A tryptophan on a β-strand marks the nanobody's site on the DUF2314 domain-containing protein from Thioclava pacifica, a surface that also carries acidic and aliphatic side chains. All structures and outcomes described here are computed, and none has been measured.

Target sequence: MAAARESYSTAFLGAIRAREGEDFLLKAGIDTPGNGREHIWTAPVSISSTEITAELVNEAVYFEGHVGDEITFSPDQISDWSYRRDGKLHGNYTTRVMLPEIPQDQAARLRAILAPLP

Starting nanobody (VHH): QVQLVESGGRLVQTGGSLRLSCAASGDTKRILEMGWFRQAPGKEREFVAAIRRKGDRTYYADSVAGRFTISRDNAKNTVALQMNSLKPEDTAIYYCAARIANPLGVFTDYWGQGTQVTVSS

Numbering runs sequentially along each chain, without an antibody scheme. The binder's CDR3 meets the tryptophan, target W41, while CDR1 rests on target V57 and V67, and CDR2 faces target E55 and E70. All substitutions are in the binder. Each variant is built on and compared with the reference, the best design so far, beginning with the starting nanobody.

## Variant 1: R99Y+L104F

In CDR3, R99 forms a salt bridge with target D23, and L104 makes a backbone hydrogen bond to target T95. The variant underperforms severely in silico and is discarded. It has no reliable placement on the target. Loss of the salt bridge is a plausible cause, but either substitution could be responsible.

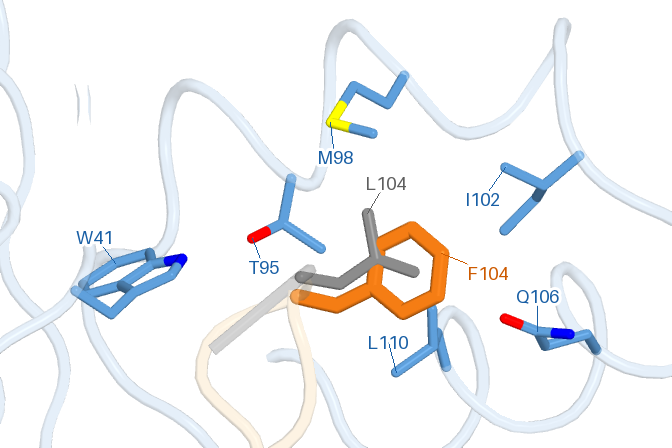
L104F near target W41, T95 and I102, with the old side chain gray, the new one orange and target residues blue. Dashes in these pictures mark polar contacts in a single prediction; some don't hold up in repeat predictions, and the text doesn't count them.

## Variant 2: I31P+L104F

L104F, at the backbone link to target T95, is now paired with a substitution of CDR1 I31, which grazes target V67. Predicted affinity is essentially unchanged, and the reference stays. P31 remains peripheral, while binder L32 gains contact with target E55. F104 hydrogen-bonds through the backbone to target N92 and T95 and lies against T95, I102 and L110. Its tolerance here points to R99Y as the problem in variant 1.

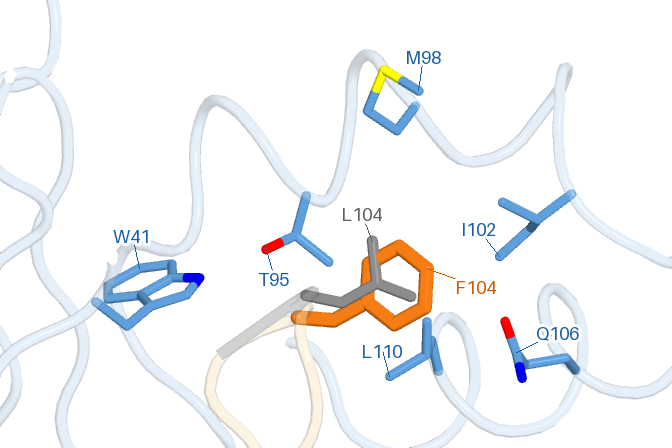
L104F beside target T95, I102 and L110.

## Variant 3: G105Y

CDR3 G105 sits just within reach of target L25, W41, S82 and N92. With tyrosine there, the nanobody is predicted to bind far worse, so glycine is kept. No dependable complex emerges. Glycine's light contacts may conceal a tight space that cannot hold an aromatic ring.

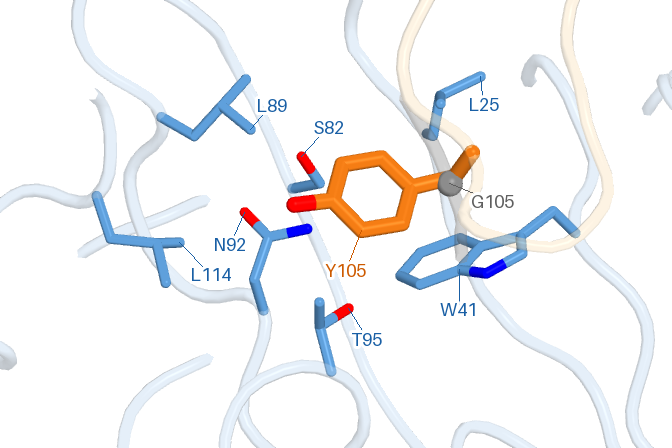
G105Y among target L25, W41, S82 and N92.

## Variant 4: R30F+R99Y

CDR1 R30 only brushes target V67, whereas R99 pairs with target D23. Predicted affinity decreases sharply, and neither substitution is retained. The binder's position becomes uncertain. R99Y is again suspect, since tyrosine cannot replace the positive charge facing the aspartate, although R30F may contribute.

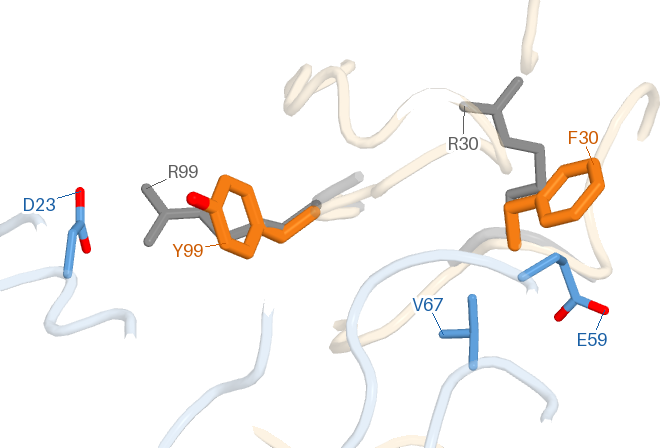
R30F+R99Y laid onto the reference pose, with target D23, E59 and V67.

## Variant 5: I31M+L104G

I31 lies at the edge of target V67, and L104 provides the backbone bond to target T95. This pair underperforms by a wide margin in silico and is dropped. No trustworthy pose is available to inspect. Glycine at 104, next to binder G105, may make CDR3 too flexible, but its effect is not separated from that of I31M.

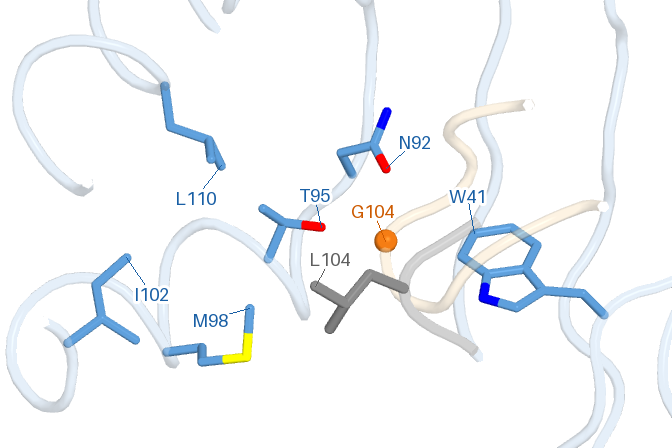
L104G near target N92, T95, M98 and I102.

## Variant 6: L104T

A smaller, polar threonine replaces the leucine bonded to target T95. The variant is predicted to bind about equally well, leaving the reference in place. T104 keeps the backbone hydrogen bond, which suggests that this link does not require a large hydrophobic side chain.

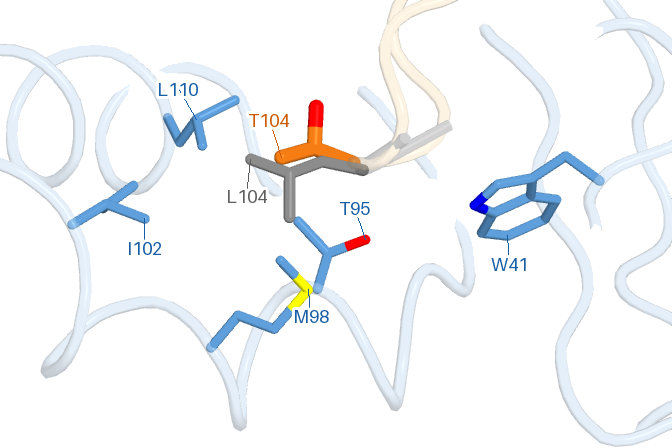
L104T facing target T95, M98 and I102.

## Variant 7: K29P

CDR1 K29 makes only glancing contact with target E59 and V67. Predicted affinity holds steady, and the substitution is not adopted. Proline has the same marginal contacts, so the lysine's charge appears to contribute little.

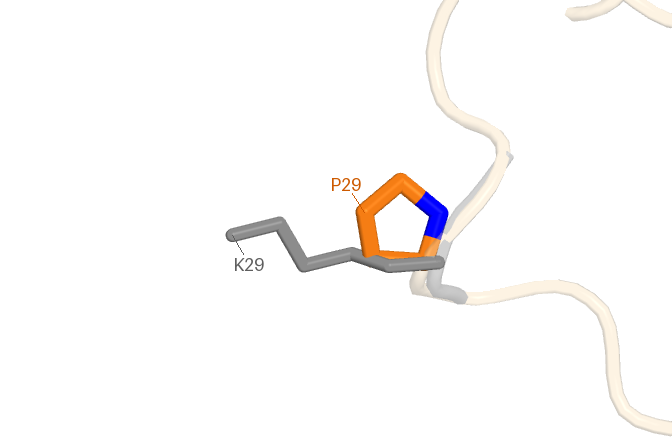
K29P, with no target residue close enough to be drawn.

## Variant 8: I31V+R99Y

A conservative change at I31, which skims target V67, accompanies replacement of the arginine paired with target D23. The variant is predicted to bind far worse and is set aside. Its pose is unresolved. R99Y has now fared this way with three different partners, which strongly implicates the lost salt bridge without isolating it.

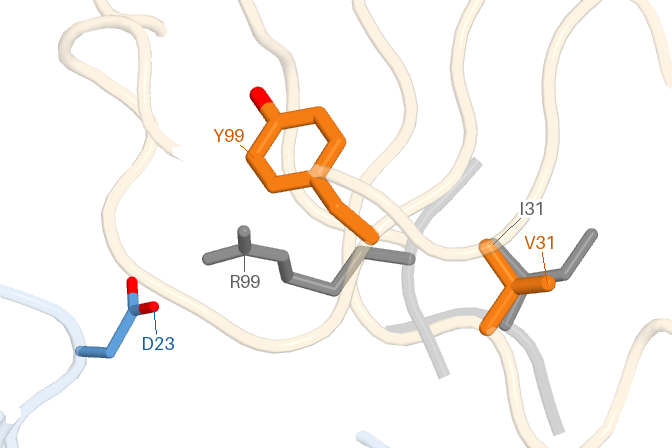
I31V+R99Y superimposed on the reference pose, with target D23.

## Variant 9: P103R

CDR3 P103 makes a backbone hydrogen bond to target W41. The arginine variant outperforms the reference in silico and replaces it. R103 preserves that bond, lies against target N58 and hydrogen-bonds to the backbone of target E59. Elsewhere, binder L104 gains a backbone bond to target N92, and binder R57 loses its salt bridge to target E70. The benefit probably comes from a long polar side chain reaching a target loop that proline cannot engage.

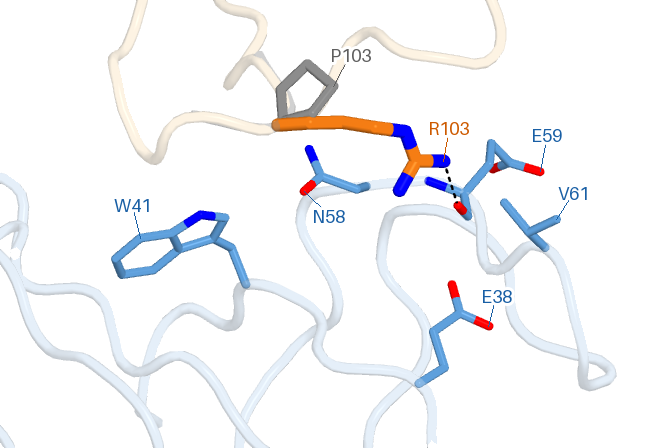
P103R beside target W41, N58 and E59.

## Variant 10: R57L

In the new reference, CDR2 R57 forms a salt bridge with target E55. Leucine decreases predicted affinity, so arginine stays. L57 finds no stable contact, and binder K54 loses its packing with target G68 and its salt bridge to target D69. Binder D56 no longer sits near the like-charged target E55, but that relief apparently cannot offset losing a positive charge over this acidic patch.

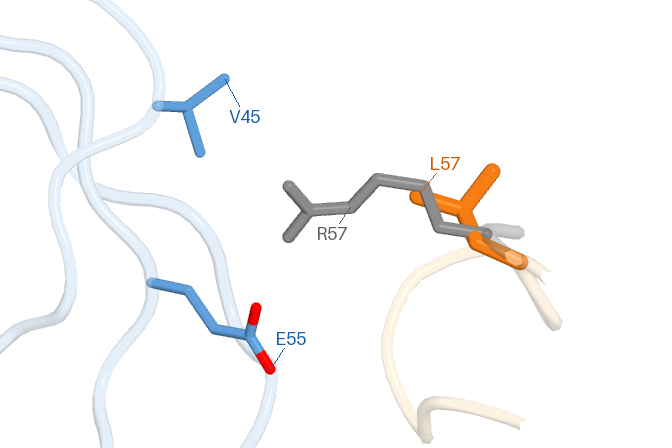
R57L near target V45 and E55.

## Variant 11: N102L

CDR3 N102 is linked to target N58 by a backbone hydrogen bond. The variant underperforms in silico and is not kept. L102 loses the bond and merely grazes target W41 and N58. Binder R53 also leaves target V67, although binder G105 gains a backbone bond to target N92. Asparagine may support the loop shape that aligns the original bond.

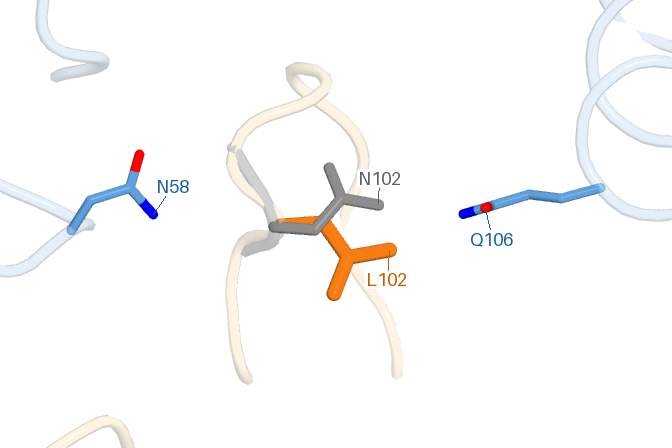
N102L with target N58 and Q106.

## Variant 12: R52Q+R103S

CDR2 R52 forms a salt bridge with target E55, and R103 engages target W41, N58 and E59. Predicted affinity decreases steeply, and both arginines are retained. Q52 scarcely reaches target E55, S103 keeps only the backbone bond to target W41, and binder R53 loses contact with target V67. Losses in both loops probably add up, even though binder D56 is no longer close to the target's acidic E55 and E70.

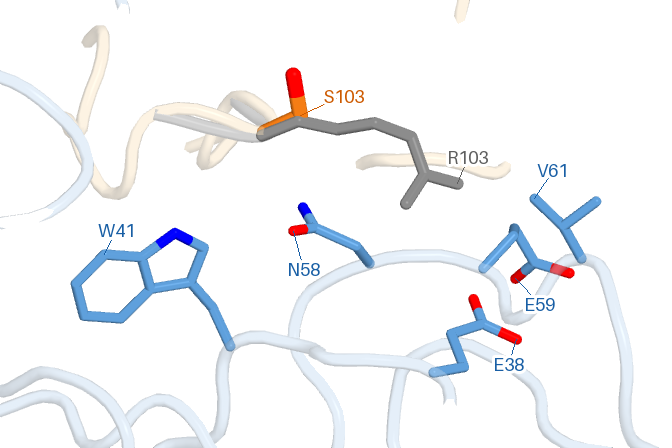
R103S near target W41, N58 and E59.

## Variant 13: R103H+G105T

R103 spans target W41, N58 and E59, while G105 lightly touches target L25, W41, S82 and N92. The variant is predicted to bind much worse and is rejected. It cannot be placed with confidence. Crowding by threonine would agree with the G105Y result, although losing the arginine may also matter.

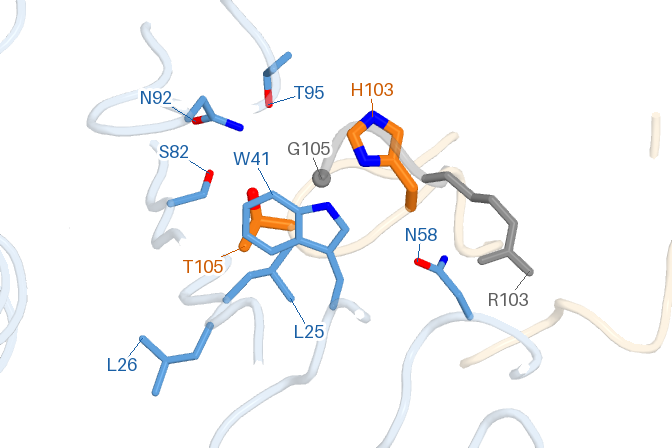
R103H+G105T laid onto the reference pose, with target L25, W41, N58 and S82.

## Variant 14: R103Q+F107L

Glutamine replaces the arginine that reaches target N58 and E59, and leucine replaces CDR3 F107, which rests on target D23 and L25. The variant underperforms in silico, so the reference stands. Q103 retains the contacts with target W41 and N58 but not the bond to E59. L107 keeps the phenylalanine's partners, and binder R57 regains target V45 and E70. Either the missing bond or the smaller side chain at 107 could explain the decline.

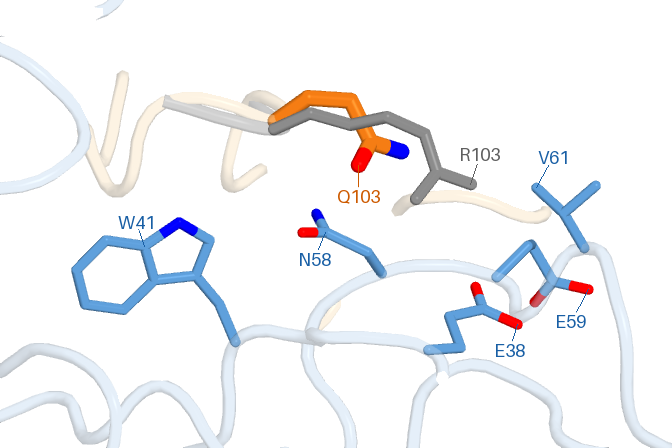
R103Q alongside target W41, N58 and E59.

## Variant 15: G105D

Aspartate takes the place of the glycine bordering target L25, W41, S82 and N92. A large decrease in predicted affinity follows, and glycine remains. Again there is no credible pose. Aromatic, small polar and acidic replacements all accompany this outcome, suggesting a need for glycine's size or backbone geometry.

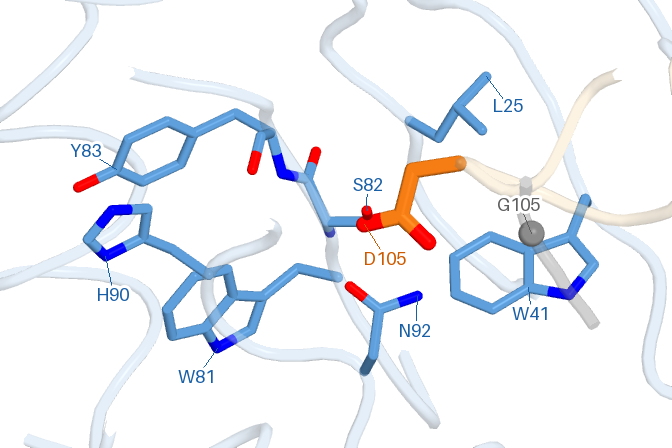
G105D overlaid on the reference pose, among target L25, W41, S82 and N92.

## Variant 16: K29R+L32F

In CDR1, K29 brushes target E59 and V67, and L32 sits against target V57 and V67. Predicted affinity increases, and both substitutions join P103R in the reference. R29 stays peripheral, whereas F32 extends its packing to target A43 and E55. Binder R57 recovers target V45 and E70, while binder R103 and L104 lose their contacts with target N58 and N92, respectively. Broader coverage by the aromatic ring is a plausible explanation, but neither substitution is tested alone.

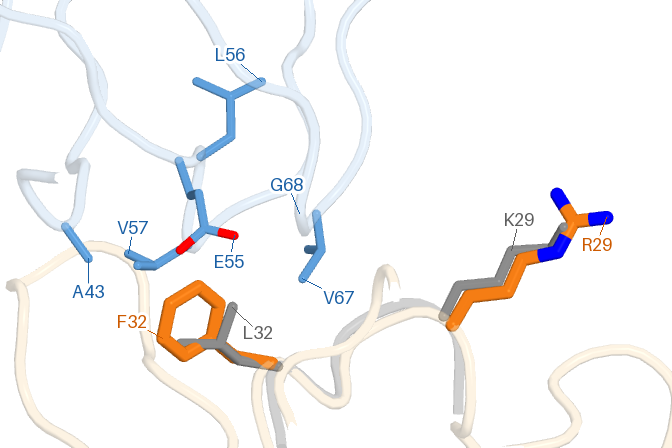
K29R+L32F, with target A43, E55, V57 and V67.

## Variant 17: R52N+L104F

R52 pairs with target E55. L104 now packs against target T95, M98 and I102 in addition to its backbone bond. The variant performs comparably in silico and is not carried forward.

N52 hydrogen-bonds to target E55, and F104 contacts target T95, I102 and L110 without the backbone bond. Binder F32 and F107 gain target L56 and V57, respectively, and binder R53 shifts from target V67 to G68, which binder K54 leaves. These changes may balance, with a hydrogen bond at 52 standing in for the salt bridge.

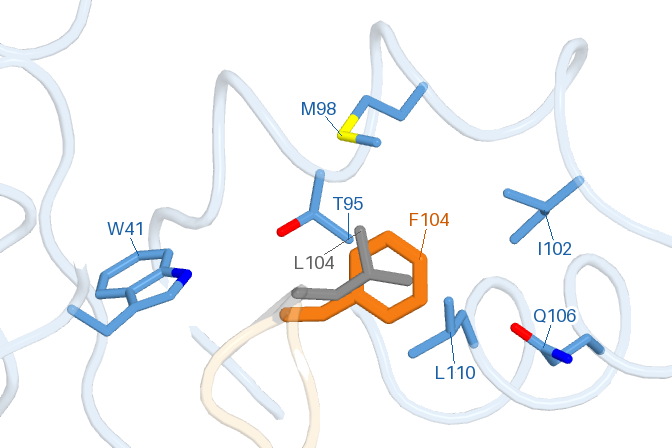
L104F against target T95, I102 and L110.

## Variant 18: A101T

CDR3 A101 nestles against target V57 and makes a backbone hydrogen bond to target N58. The threonine variant is predicted to bind worse, so alanine is kept. T101 preserves both contacts, but neighboring binder N102 loses its own bond to target N58. The β-branched side chain may nudge the loop out of alignment.

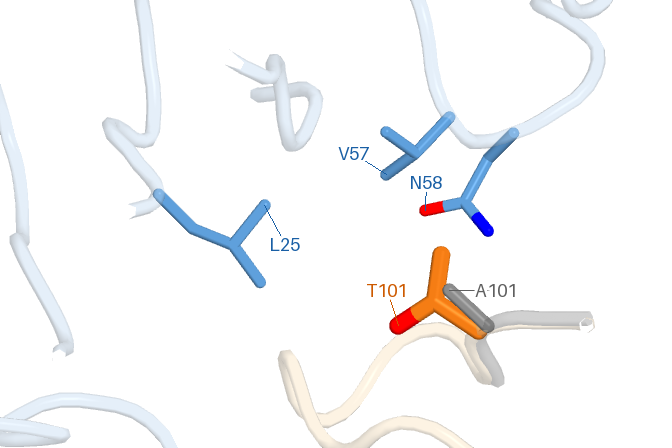
A101T beside target L25, V57 and N58.

## Variant 19: L104F

L104, with its backbone bond to target T95 and packing against T95, M98 and I102, now changes to phenylalanine alone. Predicted affinity is about the same, and leucine stays. F104 adds target L110, and binder F107 gains target V57. The backbone bond is lost, however, along with the contacts of binder R103 with target E59 and binder V106 with target L110. The ring seems to redistribute contacts without a net benefit.

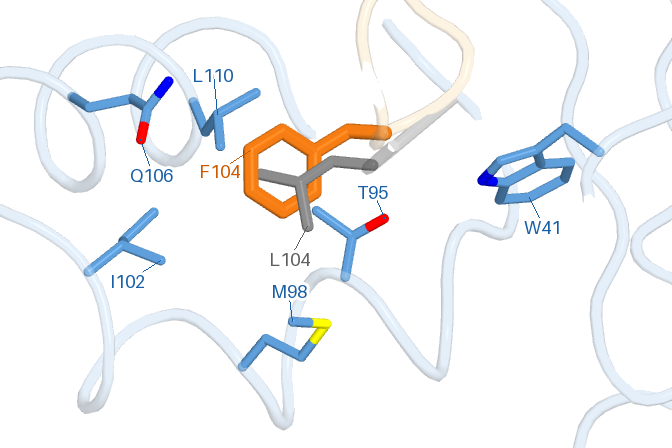
L104F among target T95, M98, I102 and L110.

## The final design and the target's preferences

The best design is variant 16, which carries K29R+L32F+P103R. It is predicted to bind far better than the starting nanobody, and its interface is modelled with confidence.

Final sequence: QVQLVESGGRLVQTGGSLRLSCAASGDTRRIFEMGWFRQAPGKEREFVAAIRRKGDRTYYADSVAGRFTISRDNAKNTVALQMNSLKPEDTAIYYCAARIANRLGVFTDYWGQGTQVTVSS

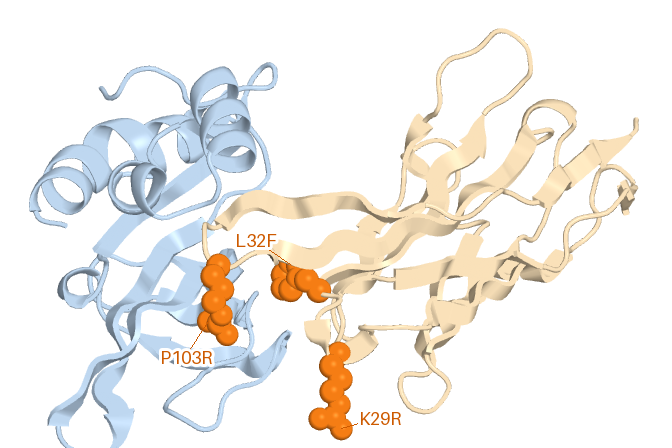
The whole final complex, with the target pale blue, the binder pale orange and the side chains of K29R+L32F+P103R as orange spheres.

The predictions favor a closely fitted CDR3 whose positions 101 to 104 make backbone hydrogen bonds with target N58, W41 and T95. They prefer a small alanine at 101, asparagine at 102 and an arginine at 103 that can reach the backbone of target E59. Position 104 accepts leucine, threonine or phenylalanine, whereas 105 appears to need glycine. Binder F107 covers target D23 and L25, although the need for its ring is not isolated.

Positive charge is favored opposite the target's acidic residues, with binder R99 at target D23 and binder R57 at target E55 and E70. Position 52 seems to need a polar link to target E55. In CDR1, the best design lays F32 across the hydrophobic patch around target V57 and V67, while peripheral positions 29 and 31 tolerate even proline.

The predictions argue against adding a side chain at 105, placing leucine at 57 or 102, or placing threonine at 101. R99Y, L104G and shorter replacements for R103 also look unfavorable, though that evidence comes from paired substitutions.